User: The target is a bacterial S-adenosylmethionine decarboxylase proenzyme: MPRRRRLRGRVAATRPPSAPKRRHLGRHLLLDLYSCDRGVLSDVSAVEHVLVAAAKATGARVVDVVFHAFSPHGVSGVVVIAESHLSIHTWPEFRFASVDIFTCGTTVDPWKARAVLRRGFKAKRVEAQEIGRGAGPY
The starting design is an antibody Fv: VH: QVQLVQSGAEVKKPGASVKVSCKASGYTSTSYIINWVRQAPGQGLEWMGEIYFGAGLKYYDEKFQGRVTMTRDTSISTAYMELSRLRSDDTAVYYCARLTTYRKLKDAYWGQGTTVTVSS VL: DIQMTQSPSFLSASVGDRVTITCRASQSVFLMLAWYQQKPEKAPKRLIYKASKLQSGVPSRFSGSGSGTEFTLTISSLQPEDFATYYCQQYAIVPYTFGQGTKLEIK

Folding the sequences together gives this model.
Amino acid sequence: MPRRRRLRGRVAATRPPSAPKRRHLGRHLLLDLYSCDRGVLSDVSAVEHVLVAAAKATGARVVDVVFHAFSPHGVSGVVVIAESHLSIHTWPEFRFASVDIFTCGTTVDPWKARAVLRRGFKAKRVEAQEIGRGAGPY
Amino acid sequence: QVQLVQSGAEVKKPGASVKVSCKASGYTSTSYIINWVRQAPGQGLEWMGEIYFGAGLKYYDEKFQGRVTMTRDTSISTAYMELSRLRSDDTAVYYCARLTTYRKLKDAYWGQGTTVTVSS
Amino acid sequence: DIQMTQSPSFLSASVGDRVTITCRASQSVFLMLAWYQQKPEKAPKRLIYKASKLQSGVPSRFSGSGSGTEFTLTISSLQPEDFATYYCQQYAIVPYTFGQGTKLEIK
């Protein structure tokens, strides 16, 4: 079962929204990947390929990518899509990767990335949660 | 240097299937994508689909959905493209290609092509 | 699917000429466009990726420009070995469609 985290006191303590229904500008899927393959997490080309594959699985149109390998280890990267982005940072020393997927519009399903990420990084456990972003009013 | 070596030419009858192989040699990372592209005689290039060699994820052009299957065997660094229910307009040269389009330009390798002739 | 239309379909030019080939996409592909050269009975060879980036080992007389829906391949001084067919390809979204090709003949 995915771990569920609630923001105790923060949401309930803030001003309630006005009478109009709130709409969110985007969906932000946060994924924590545990017990991954250390070799894959250390390889900047492998990380790029898995994250691009994940973006394609969502139905997104890829615009650009930027990836960087850190010394002594770890990779950070971003895949820019027409509807926003995916990003990642890896900790090979902990066999862990943190992925976020921000999407807007109705043609992209960020949850389709989860199976691709799990398989590509050989993660034994994936925890995911979705957060609405950009609630009005503006 | 990475080389992609494809299986030999094939002659098939309409309604049959063909399976083309594409073996990578030289450098054996599993973190790459194999594209399949065909070219009918005197015609342009037509993208058919791709397979992520490591993860096995596949994407096909919809015009081939239900007729094409792309697979790979990581133990022998070989990708496969199978096309079923062949028609005479499937006569073409079939290429595999290892293309990286989002980073530095190291990966732009093409197989030699496999001629498939479909005739009654 | 994004349709890619090249112009012209056929071009005849002399050694030393400046040659320009255009490619139009039916919707924006941003910068996700590649150019390929194909000689008779050979596999294609990538010349340009990301609209304007020169593939390693490709002569500097080749250049690419454009973004969105209109792209241009330019050969600044045509050489005898440039006799070939040229294709654009978008890779913004699956399927990664090619243009119909431009056949370049040397006079």
How does it sit?

Advisor: All structures and binding changes here are computed, not measured in the lab. Numbering is sequential along each chain; HC and LC mark the antibody's heavy and light chains, and unmarked residues are the target's.

The heavy chain covers a target helix, with HC Tyr52 against His49 and Ala53, and salt bridges joining HC Glu50 to Lys56 and HC Arg103 to Glu48. The light chain lies along Arg61 to Asp64. This design is our initial reference.

User: Take leucine in place of HC Tyr32, which grazes His49, with serine in place of LC Ala92, which rests on Arg61 and shares a backbone hydrogen bond with Val62. What is the impact on binding?

Advisor: Strongly negative, the prediction says. This candidate cannot be placed reliably on the target, so contacts offer no explanation, and either substitution could be responsible.

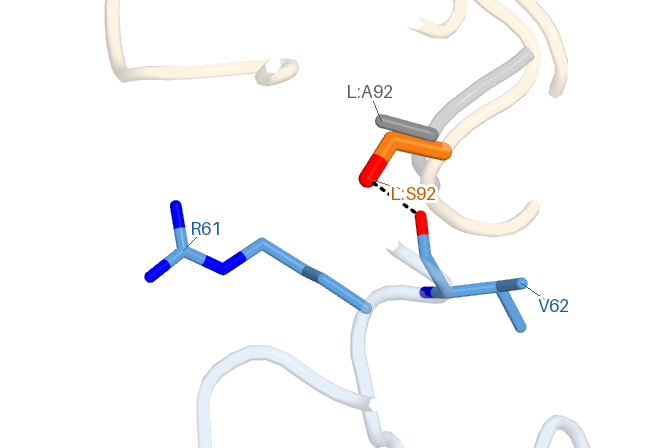
Serine (orange) in place of LC Ala92 (gray), with target Arg61 and Val62 (blue). Dashes in these pictures mark polar contacts in a single prediction; a bond that most other predictions lack is treated as absent in the text.

User: HC Ala55 just reaches Arg119 and Gly120. Would isoleucine in its place bind better or worse?

Advisor: Better than the reference, as modelled, so it is carried forward. HC Ile55 lies against Gly120 and makes a backbone hydrogen bond with Arg119. The larger hydrophobic side chain probably fills space that alanine leaves open.

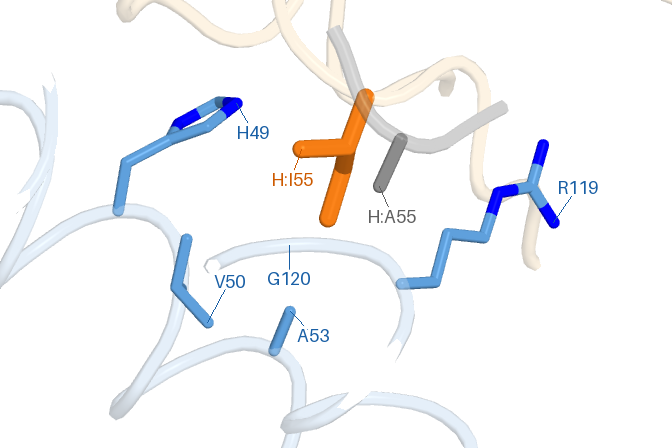
Isoleucine in place of HC Ala55, with target His49, Val50, Ala53, Arg119 and Gly120.

User: Now pair leucine in place of HC Tyr32, beside His49, with aspartate in place of LC Phe30, which contacts Arg61, Val63 and Ala82. What happens to the bound state?

Advisor: It is predicted to be greatly destabilised. HC Leu32 still grazes His49, while LC Asp30 only skims Val63 and Ala82. A charge may suit that nonpolar patch poorly, but both candidates with HC Leu32 fare badly, so the blame is unresolved.

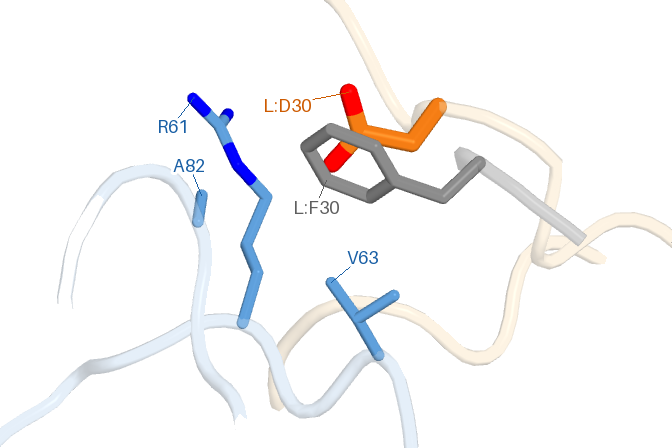
Aspartate in place of LC Phe30, with target Arg61, Val63 and Ala82.

User: What is your verdict on serine in place of HC Ile55, which meets Arg119 and Gly120, plus tryptophan in place of LC Ile93, which leans on Arg61?

Advisor: Unfavourable; predicted binding falls sharply. No dependable arrangement of the complex emerges. Serine may give up useful packing, or tryptophan may crowd the target loop, but the two effects cannot be separated.

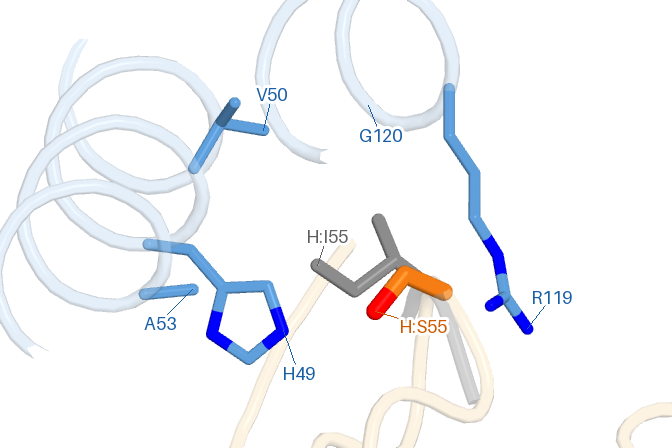
Serine in place of HC Ile55, overlaid on the reference pose, with target His49, Val50, Ala53, Arg119 and Gly120.

User: HC Lys58 has no lasting contact with the target. What impact does glutamate in its place have?

Advisor: Negligible, by the prediction, and the reference stands. Glutamate also finds no stable partner, which may be why reversing the charge matters little here.

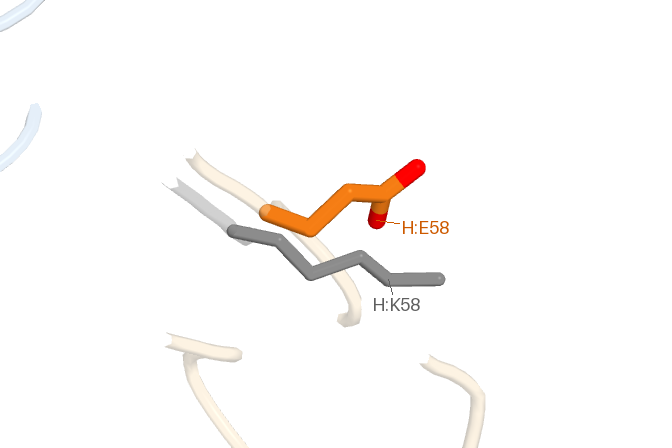
Glutamate in place of HC Lys58, with no target residue near enough to draw.

User: Would glycine in place of LC Ile93, the residue against Arg61, bind better or worse?

Advisor: Better, as computed, and this becomes the reference. Glycine merely brushes Ala60, but HC Leu57 gains contacts with Val50, Arg119 and Gly120, while some other heavy-chain packing is lost. Less bulk or a more flexible backbone may let the antibody settle differently.

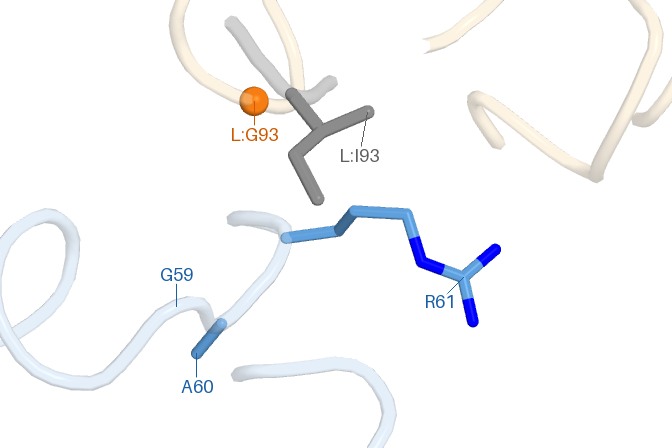
Glycine in place of LC Ile93, with target Gly59, Ala60 and Arg61.

User: How does the bound state respond to asparagine in place of HC Lys104, which has no consistent target partner?

Advisor: It is essentially unaltered in the prediction, so lysine stays. Asparagine does not engage the target either, suggesting that this position contributes little.

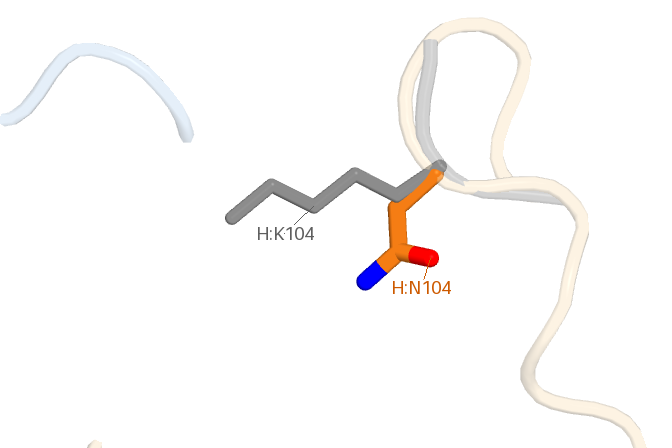
Asparagine in place of HC Lys104, with no target residue within drawing range.

User: HC Tyr52 sits against His49 and Ala53 and hydrogen-bonds to Lys56. What is the verdict on tryptophan in its place?

Advisor: Very unfavourable; expected binding drops steeply. Tryptophan touches His49, Val52, Ala53 and Lys56, but the hydrogen bond disappears and HC Leu57 loses Val50 and Arg119. The site seems to need tyrosine's hydroxyl, its smaller ring, or both.

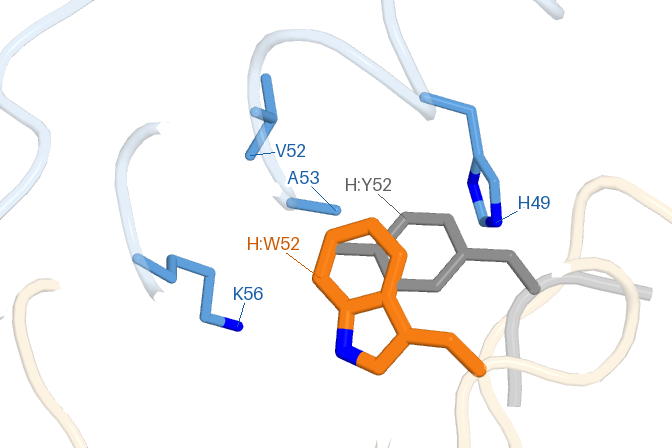
Tryptophan in place of HC Tyr52, with target His49, Val52, Ala53 and Lys56.

User: HC Thr101 hydrogen-bonds to Glu48 and contacts His49. How would you describe the impact of valine in its place?

Advisor: Negative, according to the model. Valine keeps no steady hold on the target, and HC Arg103 loses a hydrogen bond to Ser45. Valine has nearly threonine's shape, so the missing hydroxyl is the likely cause.

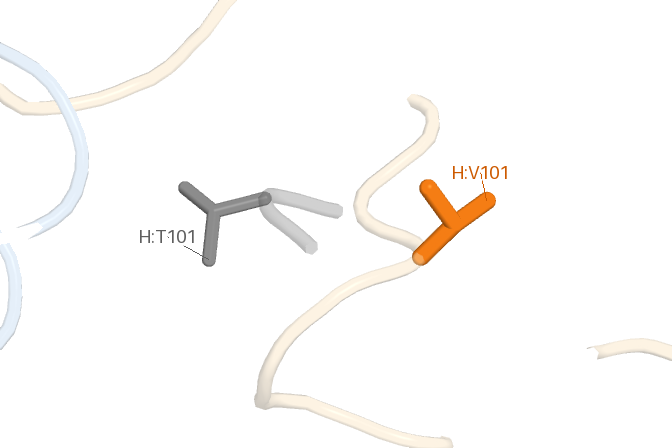
Valine in place of HC Thr101, with the reference overlaid on the new pose and no target residue close enough to show.

User: HC Tyr102 lies against Val52, Lys56, Val62 and Val65. Is lysine in its place better or worse?

Advisor: Far worse than the reference in predicted binding. Lysine leaves those residues and hydrogen-bonds to Ser45, probably because burying a charge among valines and beside Lys56 is costly.

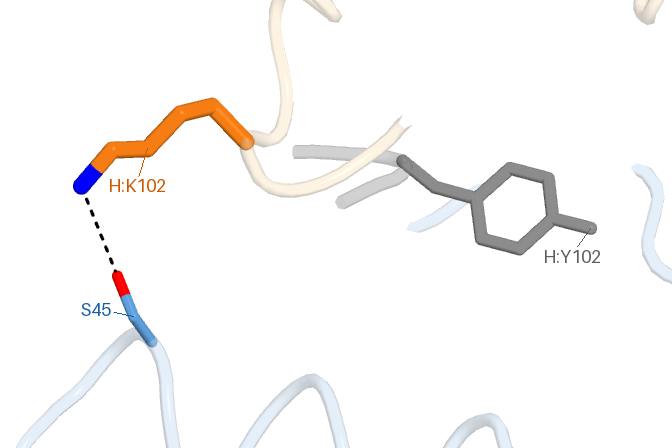
Lysine in place of HC Tyr102, with the reference overlaid on the new pose and target Ser45.

User: LC Phe30 now rests on Val63 and Ala82. What does serine in its place do to the bound state?

Advisor: Its computed stability is about the same, and phenylalanine is retained. Serine still contacts Val63, so the aromatic ring appears dispensable.

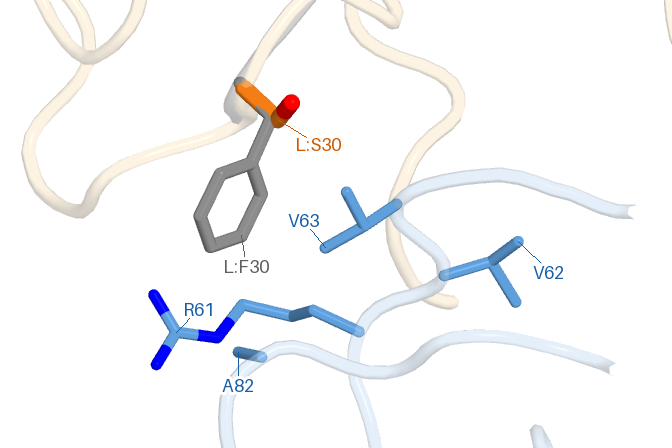
Serine in place of LC Phe30, with target Arg61, Val62, Val63 and Ala82.

User: How do you judge glutamate in place of the unengaged HC Lys58, together with leucine in place of HC Tyr102, which covers Lys56 and the valine patch?

Advisor: Favourable; predicted binding goes up, and both join the reference. HC Leu102 keeps Val52, Val62 and Val65, a sensible match for an aliphatic side chain. Arg119 gains a salt bridge with HC Glu58 and a backbone hydrogen bond with HC Gly56. Glutamate alone is neutral on an earlier reference, which points to leucine, but its new salt bridge means both may contribute.

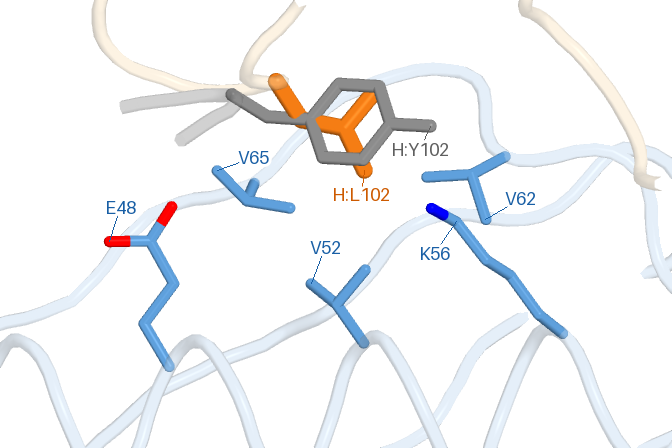
Leucine in place of HC Tyr102, with target Glu48, Val52, Lys56, Val62 and Val65.

User: Consider alanine in place of HC Ser31, which skims Ser45 and His49, with aspartate in place of HC Glu50, the salt-bridge partner of Lys56. What is the impact?

Advisor: Positive, as modelled, and both are kept. Each holds its predecessor's contacts. HC Tyr52 and HC Tyr59 gain packing against Lys56, and HC Leu57 against Ala53, though HC Leu102 loses Val62 and LC Tyr96 loses its hydrogen bond to Lys56. The shorter acid might draw the helix closer, but neither substitution is assessed alone.

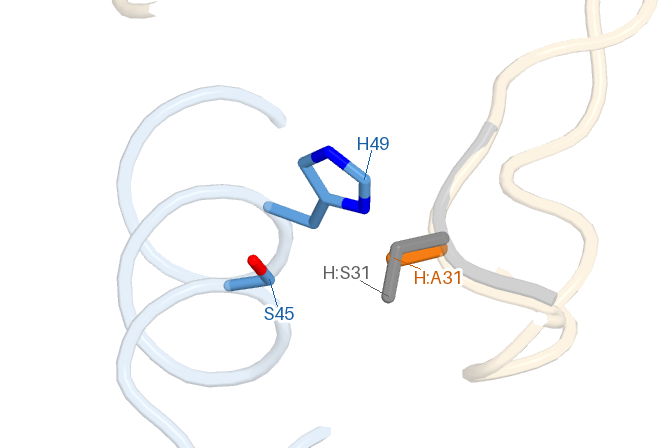
Alanine in place of HC Ser31, with target Ser45 and His49.

User: LC Ser28 makes a backbone hydrogen bond to Arg61. Would glutamate in its place bind better or worse?

Advisor: Neither; the prediction is about the same, so serine stays. The backbone bond persists and no salt bridge appears, which suggests that the side chain matters little.

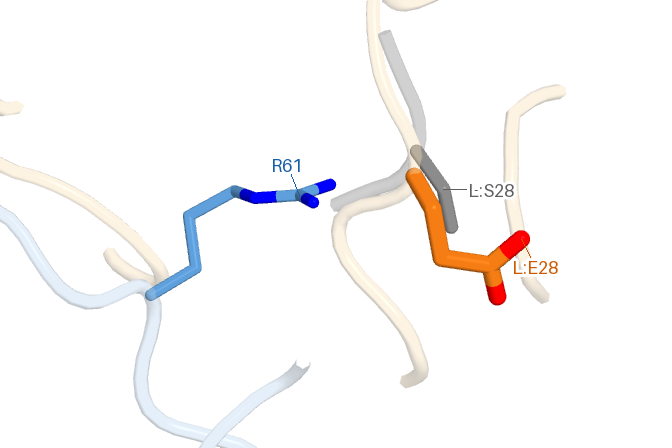
Glutamate in place of LC Ser28, with target Arg61.

User: Which candidate ranks highest overall?

Advisor: The one carrying HC Ala31, HC Asp50, HC Ile55, HC Glu58, HC Leu102 and LC Gly93. It has a confidently modelled interface and is predicted to bind far better than the start.
Its sequence is: VH: QVQLVQSGAEVKKPGASVKVSCKASGYTSTAYIINWVRQAPGQGLEWMGDIYFGIGLEYYDEKFQGRVTMTRDTSISTAYMELSRLRSDDTAVYYCARLTTLRKLKDAYWGQGTTVTVSS VL: DIQMTQSPSFLSASVGDRVTITCRASQSVFLMLAWYQQKPEKAPKRLIYKASKLQSGVPSRFSGSGSGTEFTLTISSLQPEDFATYYCQQYAGVPYTFGQGTKLEIK

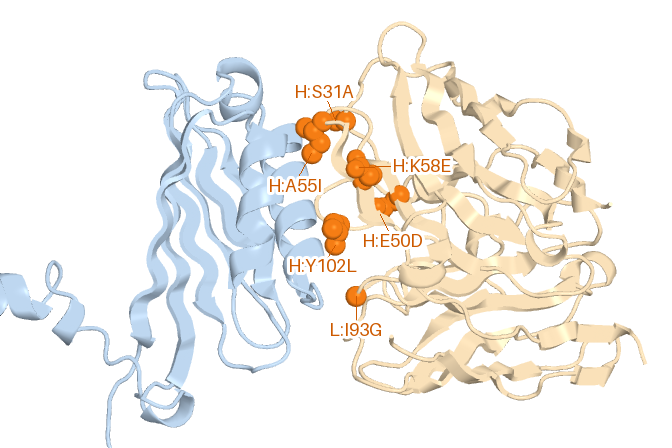
The whole complex, with the target pale blue, the antibody pale orange and side chains that differ from the start as orange spheres.

User: What does this target want from a binder?

Advisor: The predictions favour polar partners along the helix: an acid at HC 50 and tyrosine at HC 52 for Lys56, and threonine at HC 101 near Glu48. HC Arg103 also pairs with Glu48, though it is never varied.

Around these, they favour aliphatic side chains: isoleucine at HC 55, which ends up against His49 and Val50 alongside HC Leu57, and leucine at HC 102 against Val52, accompanied by glutamate at HC 58 for Arg119. The light chain holds Arg61 and Val62 through backbone hydrogen bonds, and glycine does best among the residues tried at LC 93.

They argue against tryptophan at HC 52, valine at HC 101 and lysine at HC 102. HC Leu32, HC Ser55, LC Asp30, LC Ser92 and LC Trp93 also deserve caution, although each appears only within a poorly ranked pair.